The binder covers the exposed edge of a β-sheet, together with the nonpolar side chains and polar loops that flank it, on microsporidian spliceosome-associated protein 62 (splicing factor 3A subunit 2).

Target sequence: MGGRGGSKTGNAHTASEIKKHKKERSRQLLLEAYGLMDDPSLSRDSTGKYVCLLCKTKHLTEMSYVKHREGKKHKEASSAKEENQRSIPSYSVRSLVEGGRRGHGIVVNYELAEEMPQYRFVNSLEQNVEEYDESFRYLVFVCRPYENIGFKFENKEIDELSIYEDVDEETGTYTLHFYFLEAGP

Starting minibinder, 65 residues: MKFDIKLVKKEGHLYQFTVDGKRAYYINHVEGGVEPIILFDNLLDYSAEERIEILKEMKRIVEAQ

This is the structural model for those sequences.
Amino acid sequence: MGGRGGSKTGNAHTASEIKKHKKERSRQLLLEAYGLMDDPSLSRDSTGKYVCLLCKTKHLTEMSYVKHREGKKHKEASSAKEENQRSIPSYSVRSLVEGGRRGHGIVVNYELAEEMPQYRFVNSLEQNVEEYDESFRYLVFVCRPYENIGFKFENKEIDELSIYEDVDEETGTYTLHFYFLEAGP
Amino acid sequence: MKFDIKLVKKEGHLYQFTVDGKRAYYINHVEGGVEPIILFDNLLDYSAEERIEILKEMKRIVEAQ
């Protein structure tokens, strides 16, 4: 192991990390290829299974869900639903400041929800709504039967430990607050 | 234009459109550095590229108001 060429490339223990990164990248590409980020029928249950909200079926994998989505049962149910308009949830956005750090507080009203609301942070490569712009990041909310709503903001590093999530089941109010790691301008 | 995009009404910052006769929404508002966006993946079987073109045209229409 004559690695004197200015390389401390001892990546033996990083082989597992490289495999993990390749697996996660492959999963992200699969989600993008099938448009699963903007599929209103797709949700996750508490066990992490993929649930078709329209047909009320459960699927262990993304591929099983995609196969179901292409099936006759799903297409027929989807056609019937196209006759109804989807609800737009009301929302509010607040700027947060704590100890010199800035953040966002977002409230979405899901009064008529029939499932637990879910959120996901999405980078610009993963979104399919607008032109790619790496300077932005998105917070996406999903709750059937409402339209999916995203919140676009500057792509700063998020303090993952600051994320606060709350669901008021009596009112259907869904609250998400978070802070960035760095101070605002 | 490849798509038939029409502005129907404005309610505050929410702009309601039709895209080939289907409802679509655009929100023209930024508050505290955050811009809401409605994900309209229920608009027929438009491709991601087509949805980007639709959003661009809706944005152009709103900015021309």
């Amino acid at each position: 192991m004559g690695g004197r060429g200015g390389s401390k490339t001892g990546n033996a223990h990083t082989a597992s990390e490289i495999k993990k990164h390749k697996k996660e990248r492959s999963r992200q590409l699969l989600l993008e290829a099938y448009g699963l980020m903007d599929d209103p029928s797709l949700s996750r249950d508490s066990t992490g299974k993929y649930v078709c909200l329209l047909c009320k079926t459960k699927h262990l994998t993304e591929m099983s869900y995609v196969k179901h989505r292409e099936g006759k049962k799903h297409k027929e149910a989807s056609s019937a639903k196209e006759e109804n308009q989807r609800s737009i949830p009301s929302y509010s956005v607040r700027s947060l400041v704590e100890g010199g750090r800035r953040g966002h507080g977002i409230v979405v009203n899901y009064e008529l929800a029939e499932e637990m609301p879910q959120y996901r942070f999405v980078n610009s490569l993963e979104q399919n709504v607008e032109e790619y712009d790496e300077s932005f990041r998105y917070l996406v909310f999903v709750c059937r039967p409402y339209e999916n709503i995203g919140f676009k903001f500057e792509n700063k590093e998020i303090d993952e430990l600051s994320i606060y999530e709350d669901v008021d089941e009596e009112t259907g109010t869904y609250t998400l607050h978070f802070y960035f790691l760095e101070a605002g301008p | 234009m490849k798509f038939d995009i029409k502005l129907v009404k404005k309610e505050g910052h929410l702009y309601q459109f039709t895209v080939d006769g289907k409802r679509a929404y655009y929100i023209n508002h930024v508050e505290g550095g955050v811009e809401p966006i409605i994900l309209f993946d229920n608009l027929l079987d438009y491709s991601a590229e087509e949805r980007i073109e639709i959003l661009k045209e809706m944005k152009r229409i709103v900015e021309a108001q």

The binder's fourth strand extends this sheet, with E35, I37 and L39 forming backbone hydrogen bonds to target K152, G150 and N148. Its helix lies against the target loop carrying V129, E130 and E131. Structures and effects alike are computed, not measured, and come from comparing predicted interfaces. Each mutant is made from, and judged against, the best design so far, called the parent.

The first edit, D41->E, lengthens a binder loop residue that grazes target N148. It is predicted to be neutral and is not kept. The glutamate forms a salt bridge with target R86, but the cost of desolvating and ordering two flexible side chains may cancel the attraction.

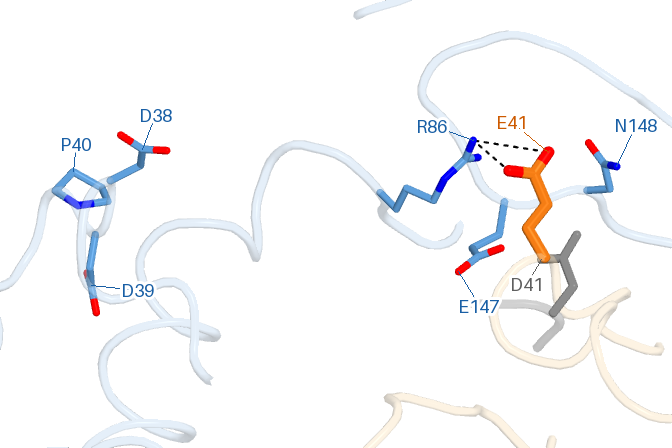
D41->E, with the old side chain gray, the new one orange and target residues, including R86, E147 and N148, blue. Each close-up shows one of several predicted models, with close polar atoms joined by dashes; some don't hold up in repeat predictions, and the text doesn't count them.

On the binder's third strand, R23->Y replaces an arginine in marginal contact with target Q85. The computed effect is negligible, and the parent stands. The ring rests on target K81 and Q85, polar residues at the rim that probably offer little burial.

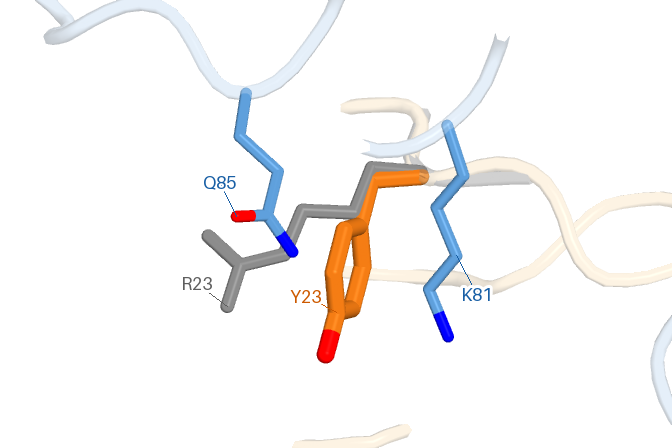
R23->Y beside target K81 and Q85, with the old binder laid onto the new pose.

I37->Q alters the fourth-strand residue whose backbone pairs with target G150. This edit is predicted to be strongly deleterious and is dropped. The mutant cannot be placed reliably on the target. Glutamine could make the same backbone bond, so the loss plausibly reflects isoleucine's nonpolar bulk and preference for strands.

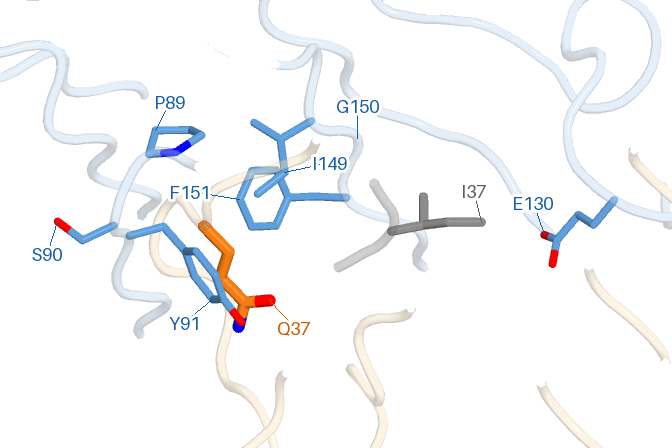
I37->Q laid onto the parent's pose, near target I149, G150 and F151.

Farther along that strand, L39->F changes a leucine lying against target V129, V140 and N148. The result is computed to be favorable, and this mutant becomes the parent. Phenylalanine keeps the backbone bond to target N148 and the contacts with V129 and V140 while reaching Q127 and G150, suggesting that the broader ring fills this site better. Binder I37 also gains contact with target E130, and binder N42 a hydrogen bond to target R86.

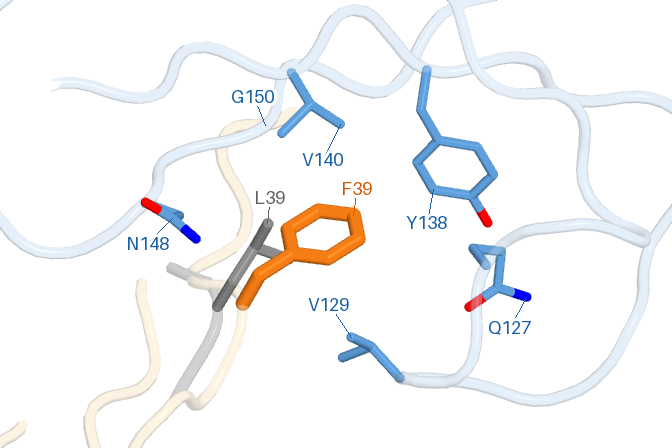
L39->F among target Q127, V129, V140, N148 and G150.

The next mutant combines I37->Q with R51->Q. In the parent, I37 touches target V129, E130 and G150, while R51, on the helix, hydrogen-bonds to the backbone of target N128. The pair is computed to be highly unfavorable and is discarded. Again no dependable binding geometry emerges, and the earlier result suggests that the edit at 37 is sufficient cause.

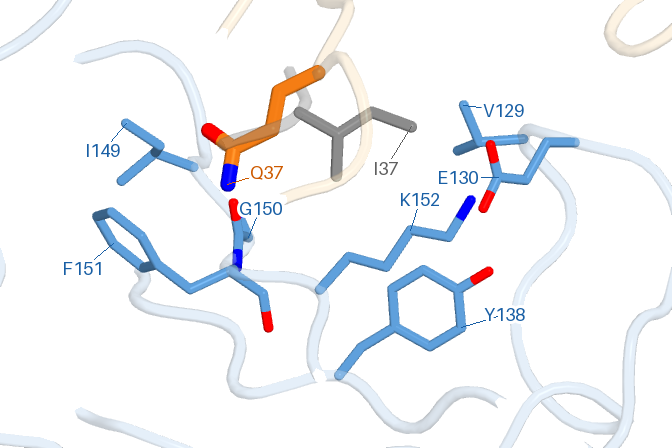
I37->Q laid onto the parent's pose, near target V129, E130 and G150.

A48->V enlarges a binder helix residue resting on target N128. The prediction is neutral, so alanine stays. Valine meets the same asparagine and finds no new partner for its extra carbons, while binder I37 shifts its packing toward target K152.

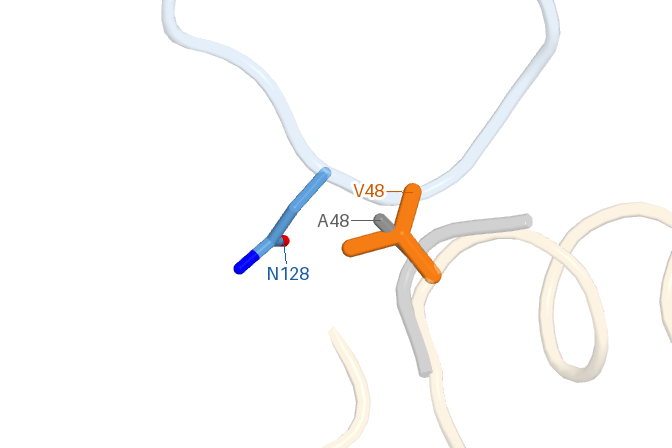
A48->V next to target N128.

L14->V and Y25->H together alter the binder's second and third strands. Both original residues contact target I88, and the tyrosine also meets target E147. The combination is predicted to be neutral and is not carried forward. Those contacts persist and histidine adds a hydrogen bond to E147, perhaps offset by the loss of the bond between binder N42 and target R86.

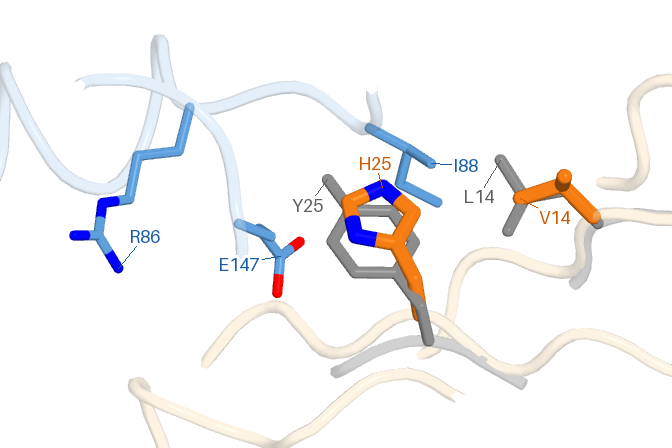
L14->V and Y25->H with target R86, I88 and E147.

I27->F puts a ring on the third strand, where the parent's isoleucine only brushes target Y91. The effect is computed to be severely unfavorable, and isoleucine is retained. No trustworthy model of the complex results. A light contact need not mean spare room, and the rigid ring may crowd the interface or the binder's own fold.

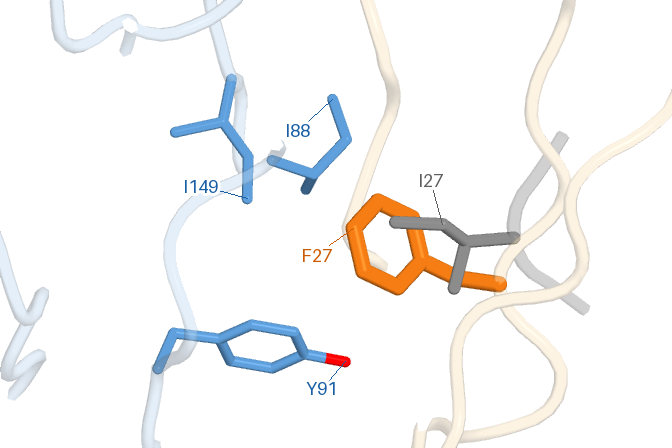
I27->F near target I88, Y91 and I149.

In a binder loop, E31->W replaces a glutamate that scarcely reaches target V93. This mutant is predicted to be strongly deleterious and is set aside. Tryptophan does pack against V93, while binder I37 loses target E130 and binder N42 loses its bond to target R86. These small shifts do not readily explain so large a penalty.

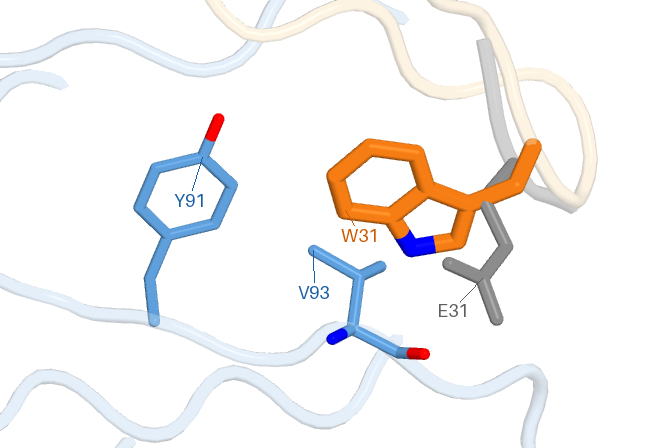
E31->W beside target Y91 and V93.

L55->H changes a binder helix residue that leans on target V129 and E130. The edit is predicted to be beneficial and joins F39 in the parent. Histidine retains only the V129 contact, and binder I37 shifts its packing toward target K152. A more polar side chain may suit the border of this acidic loop, though the contacts alone do not account for the gain.

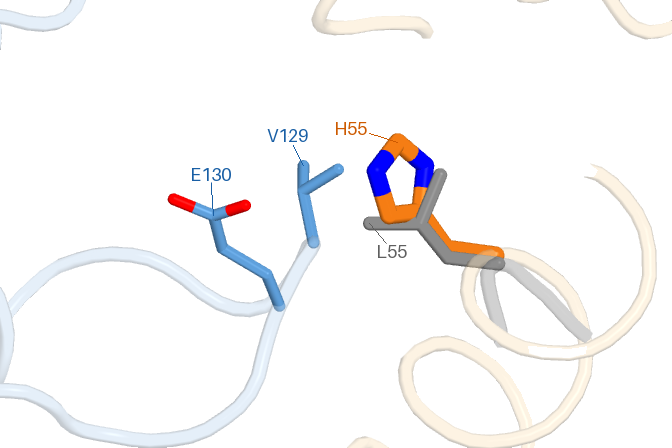
L55->H by target V129 and E130, with the old binder laid onto the new pose.

I27->R and F40->Q replace binder residues in glancing contact with target Y91 and E147, respectively. Together they are computed to be very unfavorable, and neither is kept. Arginine packs against Y91 and hydrogen-bonds to it, and glutamine stays marginal, but binder I38 and F39 lose contact with target I149 and Y138. Bulk at 27 may disturb the neighboring strand, consistent with the phenylalanine result, although the two edits are not separated here.

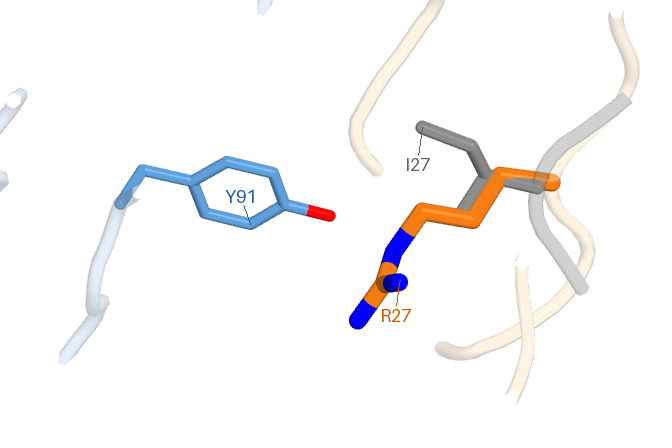
I27->R at target Y91, with the old binder laid onto the new pose.

V34->A trims a binder loop residue nestled among target V93, H104 and F151. Its predicted effect is neutral, leaving the parent unchanged. Alanine hardly reaches that patch, but binder E31 now settles against target S92 and V93 and bonds to the latter's backbone, which may compensate.

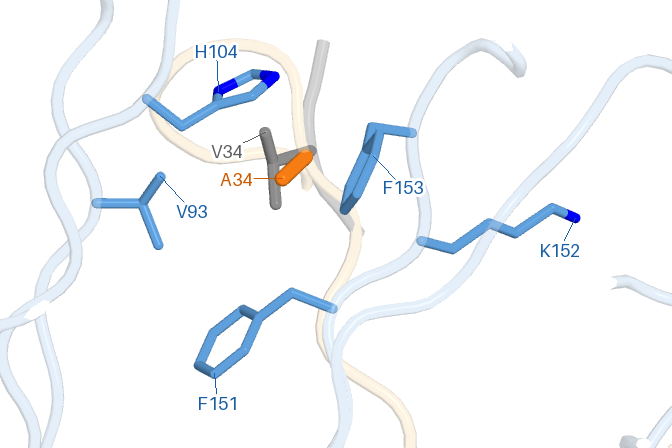
V34->A facing target V93, H104 and F151.

F40->N and D41->S alter the loop after the binder's fourth strand, where phenylalanine skims target E147 and aspartate has no steady partner. The pair is predicted to be strongly beneficial, and both edits pass into the parent. Serine hydrogen-bonds to E147 through backbone and side chain, while asparagine remains peripheral. Binder I38 also gains contact with target E147, and binder I27 with target Y91. Exchanging a negative charge for a hydrogen-bond donor near a glutamate is a plausible reason, but neither edit is tested alone.

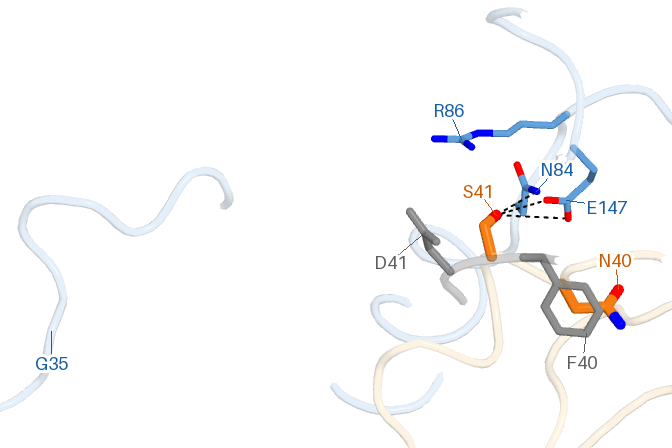
F40->N and D41->S near target N84, R86 and E147.

On the binder's helix, I52->Y replaces a side chain lying across target E130 and E131. The computation shows no appreciable change, and the edit is not adopted. Tyrosine keeps both contacts, adds target V129 and hydrogen-bonds to target N128. Binder K56, however, stops packing on target E131, so gains and losses may balance.

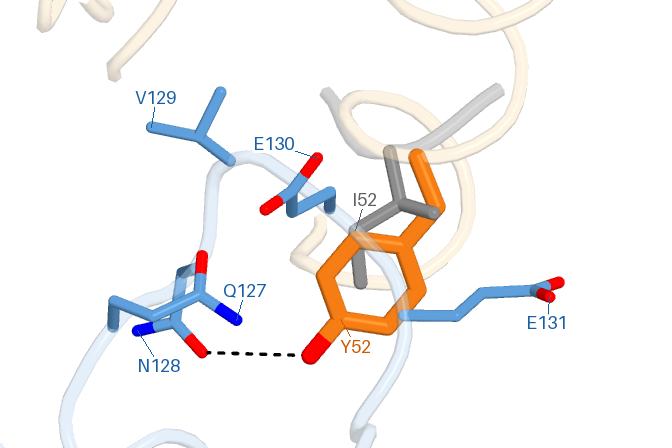
I52->Y along target residues Q127 to E131.

Another mutant pairs E35->W with R51->Q. Binder E35 forms a salt bridge with target K152 but sits near the like charge of target E130, while binder R51 now only grazes target N128 and V129. The outcome is predicted to be neutral, and the parent is retained. Tryptophan preserves the backbone bond to K152 and packs against it and target F136, while glutamine rests on N128. New packing and relief of repulsion may roughly repay the lost salt bridge.

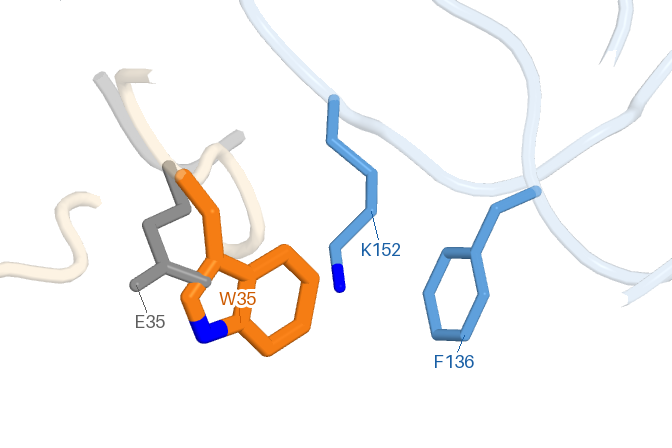
E35->W beside target F136 and K152.

The best design carries L39->F, F40->N, D41->S and L55->H. Its interface is modelled with confidence and computed to be far more favorable than that of the starting design.

Final sequence: MKFDIKLVKKEGHLYQFTVDGKRAYYINHVEGGVEPIIFNSNLLDYSAEERIEIHKEMKRIVEAQ

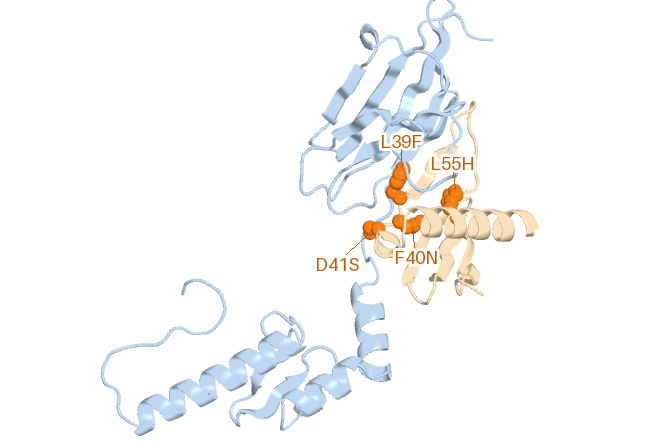
The final complex, with the target pale blue, the binder pale orange and side chains that differ from the start as orange spheres.

Against this target, the predictions favor a binder strand that pairs with the sheet edge through positions 35, 37 and 39, with nonpolar, β-branched isoleucine at 37 and an aromatic ring at 39. Binder P36 and I38 complete the packing against target Y91, F151, I88 and I149. In the following loop, the uncharged polar pair N40 and S41 is preferred beside target E147. On the helix, histidine is favored over leucine at 55, while binder I52 and K56 engage target E130 and E131.

The predictions argue against glutamine at binder position 37, tryptophan at 31 and, probably, side chains much larger than isoleucine at 27. They tolerate the edits tried at 14, 23, 25, 34, 35, 48, 51 and 52, where an added contact or hydrogen bond does not by itself promise better predicted binding.